Side-chain replacements in a minibinder against the FAD assembly factor SdhE

Target, SdhE from Rhodobacterales: MSEPLDVMRKRLHMRSIRRGIKEMDLILMGFSKAHLAGLDATQLAVYDRLLNENDHDLYQWVSGQSDGPTEYDTLMAIIREGAVGVTRPTA

Starting binder, 78 residues: DALKRYLELLQNDLREFFGEDGVDIKLELKRGYVILRAIYNGRVVVFMDVPIFKGEAHYRLGDEIIAVIFKELVRQQQ

Folding the sequences together gives this model.
Amino acid sequence: MSEPLDVMRKRLHMRSIRRGIKEMDLILMGFSKAHLAGLDATQLAVYDRLLNENDHDLYQWVSGQSDGPTEYDTLMAIIREGAVGVTRPTA
Amino acid sequence: DALKRYLELLQNDLREFFGEDGVDIKLELKRGYVILRAIYNGRVVVFMDVPIFKGEAHYRLGDEIIAVIFKELVRQQQ
């Protein structure tokens, strides 16, 4: 009954690109394009749960304002790498 | 009206994604629910109502629509 991994990656990509907050859309789209193909089934399941979190909370975690649940530590570190040019002014 | 705009954007994303497979996606906002249709070769192959819950953020509705469409379109399940 498990979802095929390639279908799961496509579904999670769609969930990543349209969150409704510009910074989150950019950060998660960047993460999904760069990293989803490299995640194994366990990591994809963790990401699926992370996307169920409140986007207001996710933004605080991604921007470094708080640490968030430790189960996300590995993915959060990667996502935060992509947030540097988005959560800070470039000009 | 913000919901209608969100759904228009989501519909465009889904149409762009599934268009490579020859599938068109239509989302129609109703009172209390969204009608989801997937069309392939002029035939409606997915037809579902997705409920709207007041007070819930738009991306929650979007997540549900995405979950339904992927479940129904992957392999056709029949």

The site ran along a helix near the target's N-terminus and into nearby loops. There the target offered hydrophobic Val7 and Met14 amid basic Lys10, Arg11, Arg15, Arg18 and Arg19, with Asn52 to Asp55 alongside. The binder met this surface with two helices, the first contributing Tyr6, Leu9, Asp13, Leu14 and Phe17, and the second Tyr59, Arg60, Asp63, Ile66, Phe70 and Val74.

All structures and binding outcomes here were computed, not measured. Each design was made from the running best, initially the starting binder.

1. Applied to the running best, D63K+F70Y was predicted to strongly disfavor binding. Binder Asp63 had formed salt bridges with target Arg15 and Arg19, while binder Phe70 lay against target Lys10, Arg11 and Met14. The variant could not be placed reliably. A lysine facing two arginines would plausibly be repelled, and a new hydroxyl could be costly to bury, but this design did not separate the effects.

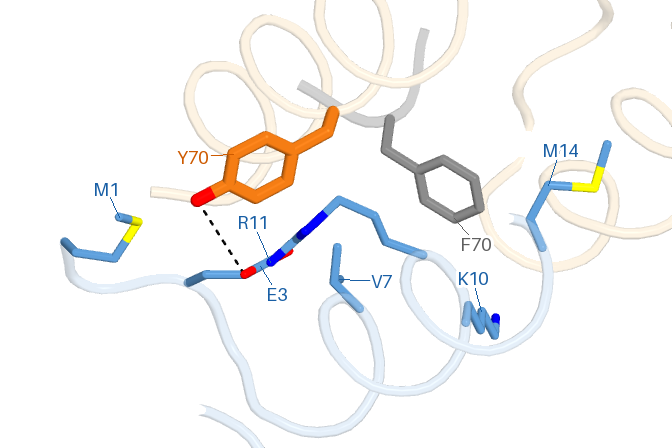
F70Y is shown with the old side chain in gray, the new one in orange, and target residues including Val7, Lys10, Arg11 and Met14 in blue. Each close-up shows one of several predicted models, with close polar atoms joined by dashes; the discussion ignores those that don't recur across predictions.

2. Against the target, the D13E+F17L variant performed far worse than the running best in the prediction. Binder Asp13 had paired with target Arg18, and binder Phe17 had covered target Lys10 and Met14. Glutamate keeps the charge with a longer reach, and leucine stays hydrophobic, yet no dependable complex emerged. Geometry may have mattered at either position.

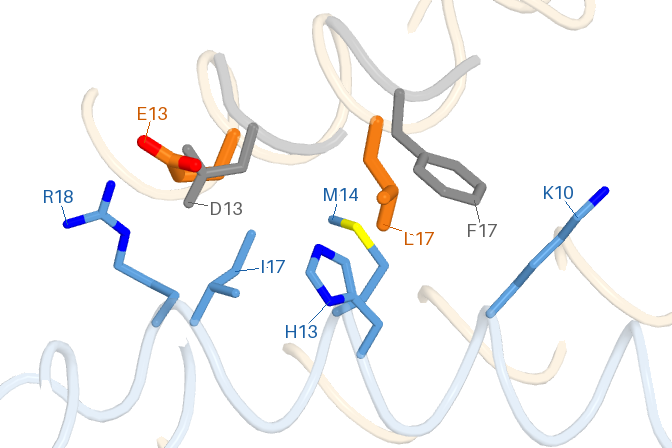
D13E+F17L is overlaid on the earlier design's pose, near target Lys10, Met14 and Arg18.

3. Relative to the running best, N12D+K26Q made an equivalent predicted binder and was not kept. Binder positions 12, in the first helix, and 26, in the first strand, had no lasting contact with the target before or after. Binder Asp13 picked up target Ile17, but neither that nor the more negative net charge brought an evident benefit against this basic site.

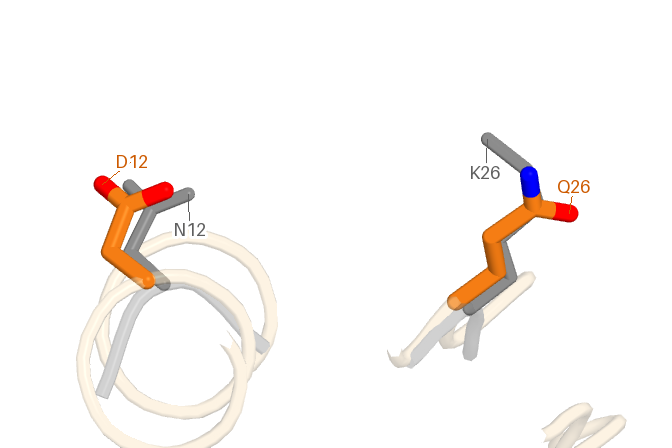
N12D+K26Q is shown with no target residue close enough to draw.

4. Taken as a pair, F17I+Y59F appeared to disfavor binding in the model. It put a β-branched side chain where binder Phe17 had met target Lys10 and Met14. It also removed the hydroxyl of binder Tyr59, a residue that had rested on target Arg19 and Asp55 and hydrogen-bonded to the latter's backbone. Losing that bond was a plausible cost, though the variant's placement was uncertain and either replacement could have contributed.

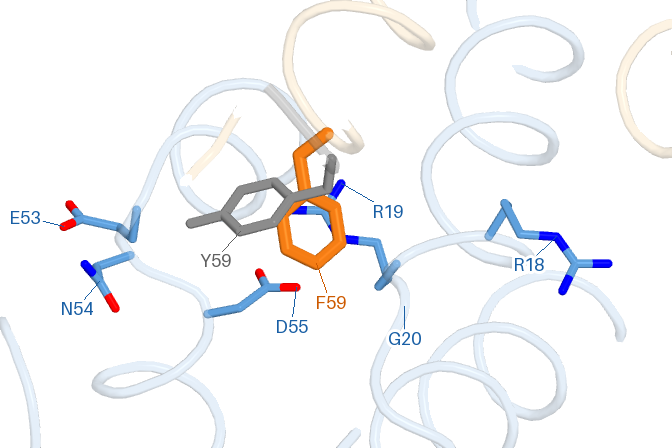
Y59F is overlaid on the earlier design's pose, near target Arg19, Asn54 and Asp55.

5. Applied to the running best, D13Q+I66L heavily disfavored predicted binding. Glutamine could not reproduce the salt bridge from binder Asp13 to target Arg18, and leucine shifted the branch point of binder Ile66, which had fitted against target Met14 and Arg15. Without a trustworthy bound structure, lost charge and altered packing both remained possible causes.

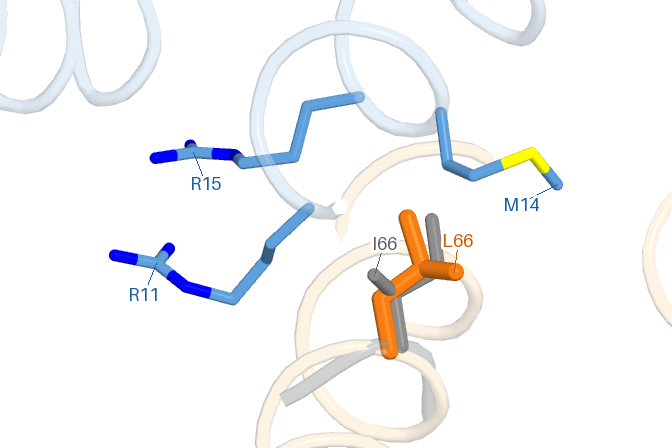
I66L is shown beside target Arg11, Met14 and Arg15.

6. Against the target, the D63N variant was predicted to perform worse than the running best. Asparagine is nearly the same size as aspartate but neutral, so it could not replace the salt bridges to target Arg15 and Arg19. The model settled on no clear binding mode. As a lone replacement, this suggested that the negative charge itself mattered at binder position 63.

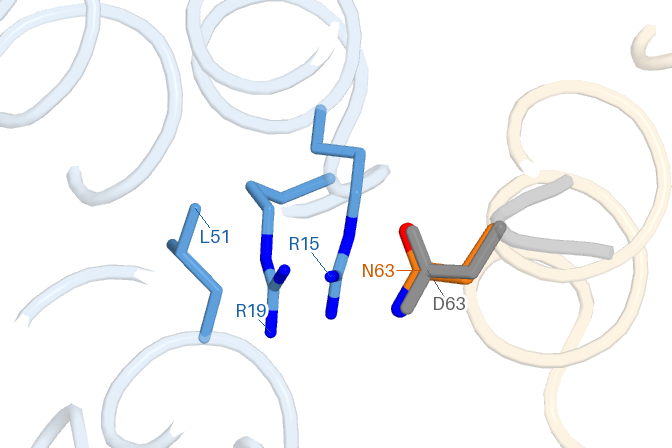
D63N is shown beside target Arg15, Arg19 and Leu51.

7. Relative to the running best, L9Q+F70Y made a much poorer predicted binder. Binder Leu9 had leaned on target Arg18, and binder Phe70 on target Lys10, Arg11 and Met14. Arginine and lysine have long hydrocarbon stems that suit nonpolar neighbors, so added polarity at either spot may have spoiled the fit. The new contacts could not be assigned reliably.

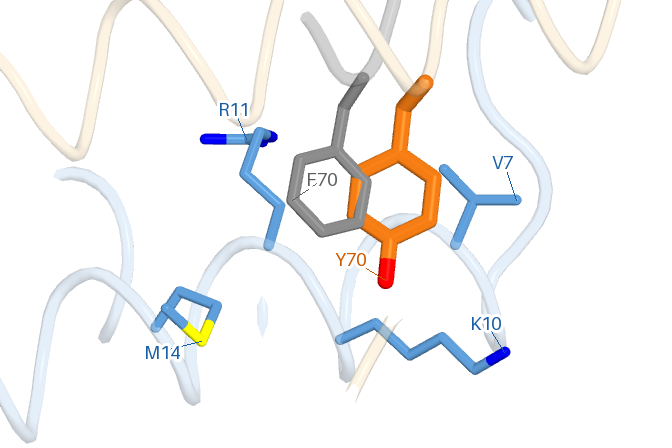
F70Y is shown among target Val7, Lys10, Arg11 and Met14.

8. Taken on its own, F17V appeared binding-neutral in the model, so the running best stayed. The smaller binder Val17 still reached target Met14 but no longer target Lys10. Meanwhile, binder Asp21 gained a salt bridge to that lysine, and binder Asp13 settled against target Met14 and Ile17. These gains may have offset the missing ring.

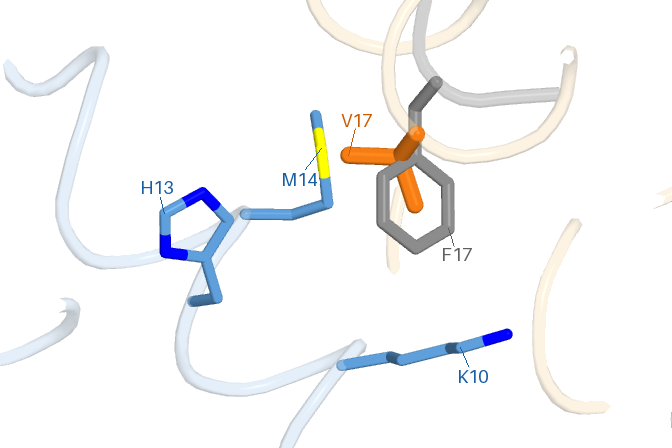
F17V is shown beside target Lys10, His13 and Met14.

9. Applied to the running best, L9S+D63N was computed to disfavor binding sharply. Serine removed most of the nonpolar surface that binder Leu9 had offered target Arg18, while asparagine removed the charge facing target Arg15 and Arg19. No convincing complex resulted. The drop was larger than with D63N alone, which suggested that the leucine made its own contribution.

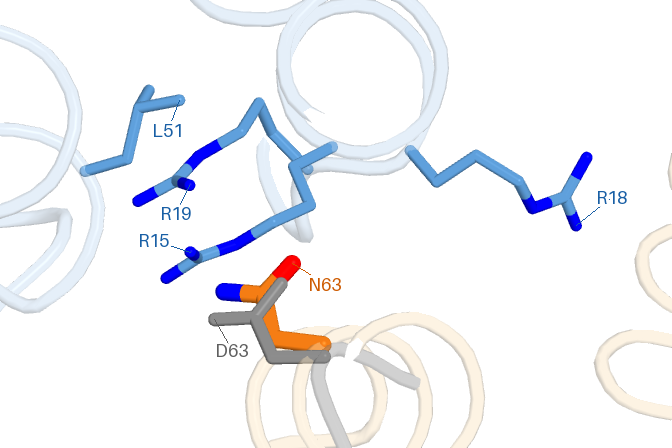
D63N is shown with target Arg15, Arg18, Arg19 and Leu51.

10. Against the target, the L14A variant was predicted to perform on par with the running best and was not carried forward. Binder Leu14 had sat against target Met14, which alanine only grazed, and binder Asp13 gained a contact with target Ile17. The leucine seemed dispensable, perhaps because binder Phe17, Ile66 and Phe70 also surrounded the methionine.

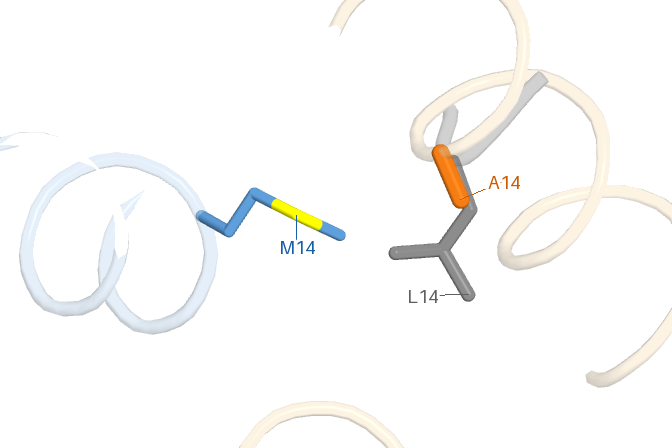
L14A is shown next to target Met14.

11. Relative to the running best, A38M+E64R made a far better predicted binder, which became the new running best. Neither binder position 38, in the second strand, nor 64, in the second helix, consistently touched the target before or after. Elsewhere, binder Asp13, Phe17 and Val74 gained contacts with target Ile17, His13 and Pro4, respectively. An effect on the binder's own packing was conceivable, but the contacts did not explain so large a gain, and neither replacement could be credited alone.

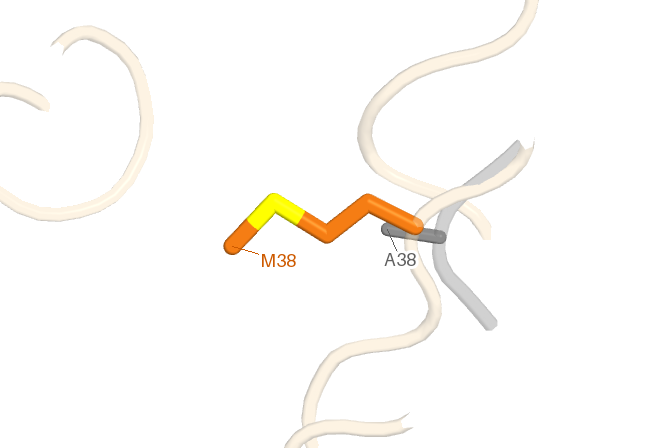
A38M is shown with no target residue near enough to appear.

12. Taken together, L9D+L10D appeared to strongly disfavor binding in the model. In the running best, both binder leucines lay against target Arg18. Aspartates might look like natural partners for an arginine, but the variant found no well-defined position on the target. They probably sacrificed nonpolar packing, and two adjacent aspartates may also have destabilized the helix.

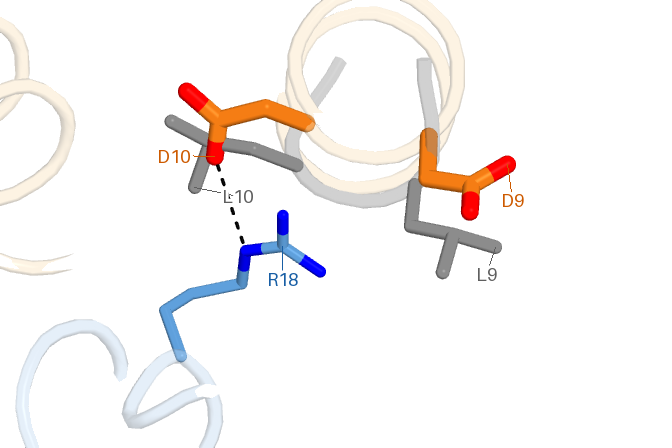
L9D+L10D is shown next to target Arg18.

13. Applied to the running best, Y6Q+F17S greatly disfavored predicted binding. Binder Gln6 kept the hydrogen bond to the backbone of target Arg18 but lost the tyrosine's packing there. Binder Ser17 only brushed target Lys10 and Met14, where phenylalanine had covered both and target His13. Binder Arg60 gained a hydrogen bond to the backbone of target Glu53 but approached the like-charged target Arg15, and binder Val74 left target Val7. Thinner packing was a likely cause, with each replacement's share unknown.

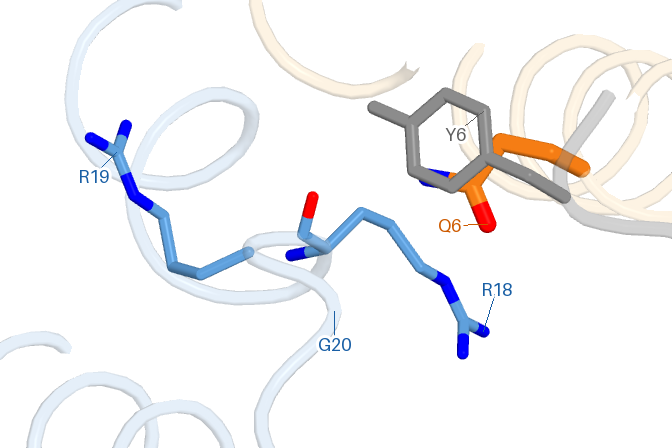
Y6Q is shown beside target Arg18, Arg19 and Gly20.

14. Against the target, the D1S+F17V variant was predicted to perform better than the running best and took its place. Binder position 1 stayed out of the interface, while binder Val17 held target Lys10 and Met14 and released target His13. As in design 8, binder Asp21 paired with target Lys10 and binder Asp13 reached target Met14. However, binder Tyr6 and Tyr59 lost their hydrogen bonds to the target backbone, binder Val74 lost target Val7, and binder Arg60 neared target Arg15. Since F17V alone had been neutral earlier, the gain could have reflected D1S, the changed background or both.

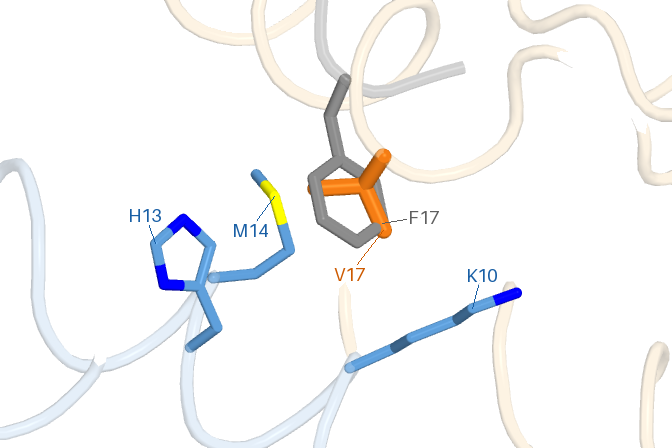
F17V is shown with target Lys10, His13 and Met14.

15. Relative to the running best, L9S+D13Y made a far poorer binder in the prediction. Binder Leu9 had flanked target Arg18, while binder Asp13 salt-bridged that arginine and touched target Met14 and Ile17. A small serine and a bulky, neutral tyrosine presumably undid both kinds of support for the arginine, though the complex was too uncertain to show it.

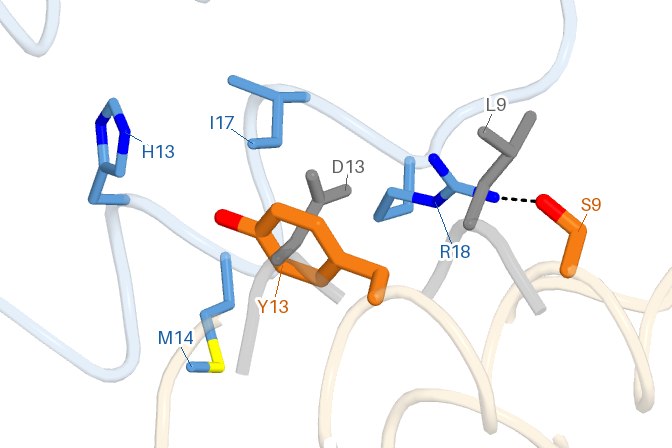
L9S+D13Y is shown near target His13, Met14, Ile17 and Arg18.

16. Taken on its own, F70K appeared to disfavor modelled binding severely. Binder Phe70 had nestled among target Val7, Lys10, Arg11 and Met14, and the lysine variant had no reliable bound arrangement. Trading a broad nonpolar ring for a flexible cation likely cost packing and added repulsion from the two basic neighbors.

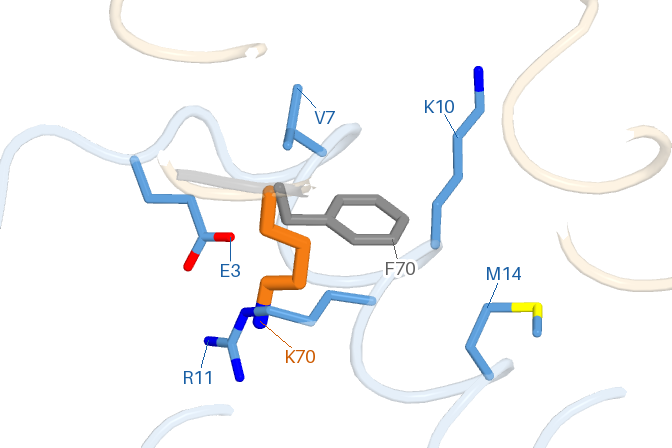
F70K is overlaid on the earlier design's pose, among target Val7, Lys10, Arg11 and Met14.

17. Applied to the running best, G19I was predicted to be binding-neutral and was not kept. Binder position 19, in the first helix, made no persistent target contact as either glycine or isoleucine. The extra hydrophobic bulk was apparently tolerated but had nothing on the target to cover.

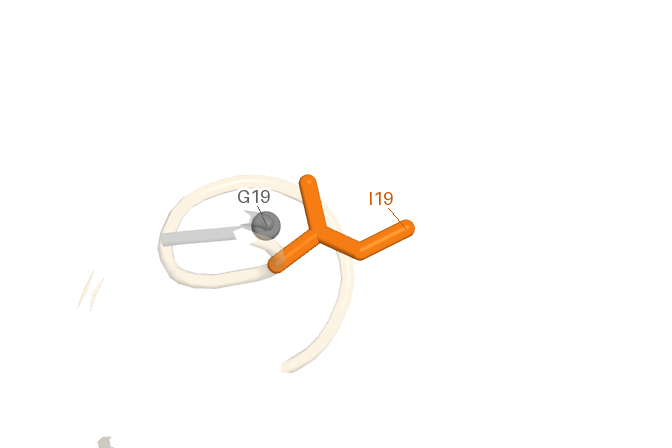
G19I is shown with no target residue within drawing range.

18. Against the target, the F70Y variant performed far worse than the running best in the model. Binder Tyr70 kept target Val7 and Arg11 and reached target Met8, but lost target Lys10 and Met14. Binder Val74 also parted from target Glu3 and Pro4. New contacts from binder Phe18 and Glu20 to target Lys10, and a hydrogen bond from binder Tyr59 to target Asp55, did not compensate. The hydroxyl seemed to displace the ring from its nonpolar seat, so this replacement may have sufficed to sink designs 1 and 7.

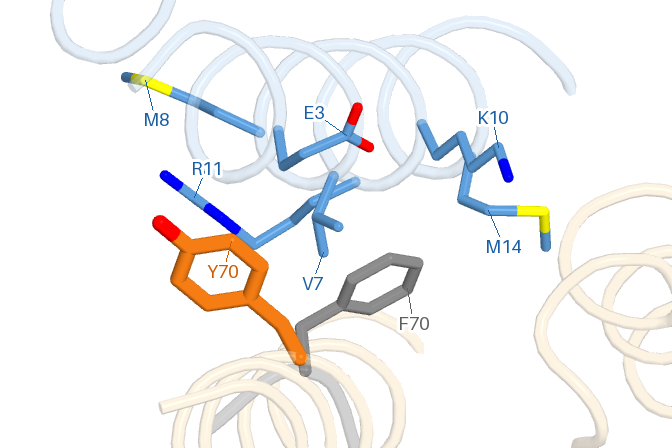
F70Y is shown with target Val7, Met8, Lys10, Arg11 and Met14.

19. Relative to the running best, F18L made a better predicted binder and was kept. Binder Phe18 had made no sustained target contact, and the leucine only skimmed target Lys10. On the other helix, binder Tyr59 gained a hydrogen bond to target Asp55. A subtle reseating of the helices may have helped, since the leucine's own contact explained little.

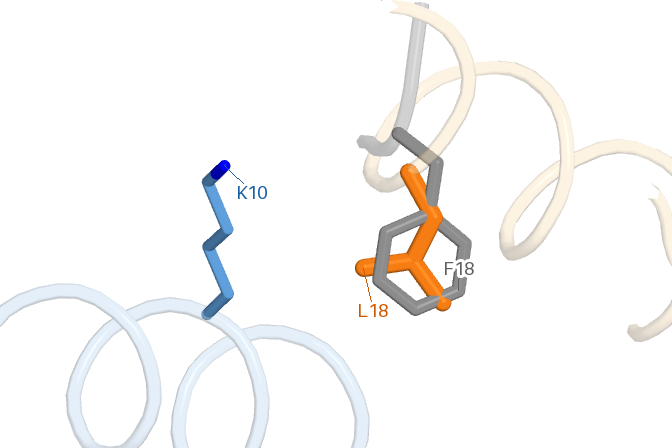
F18L is shown next to target Lys10.

The best design overall was design 19, which carried D1S+F17V+F18L+A38M+E64R and was predicted to bind far better than the start, with a confidently modelled interface.

Its sequence: SALKRYLELLQNDLREVLGEDGVDIKLELKRGYVILRMIYNGRVVVFMDVPIFKGEAHYRLGDRIIAVIFKELVRQQQ

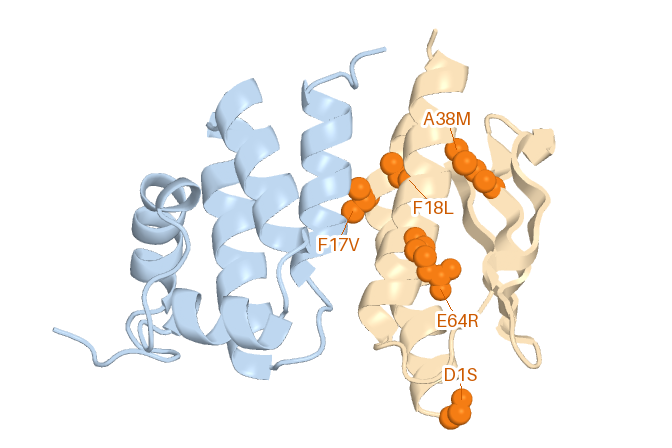
The whole final complex is shown with the target in pale blue, the binder in pale orange and the side chains that differ from the start as orange spheres.

For this target, the predictions favored nonpolar packing around target Met14 and the stems of its basic neighbors, with acids placed to meet their charges. The clearest preferences were phenylalanine at binder position 70, among target Val7, Lys10, Arg11 and Met14, and aspartate at binder position 63, facing target Arg15. Binder Leu9 and Asp13 together held target Arg18, and binder Ile66 and Tyr59 met target Met14 and Asp55, respectively, although these positions were changed only in paired replacements. In the final complex, binder Asp21 paired with target Lys10, and binder Leu73, Val74 and Gln78 covered the target's N-terminal end.

The predictions accepted smaller hydrophobic residues at binder positions 14 (alanine) and 17 (valine), and they favored leucine at binder position 18 and the A38M+E64R pair outside the contact surface. They disfavored a hydroxyl or positive charge at binder position 70 and loss of the acid at 63, along with designs that made binder position 9 polar or replaced binder Asp13, even with glutamate.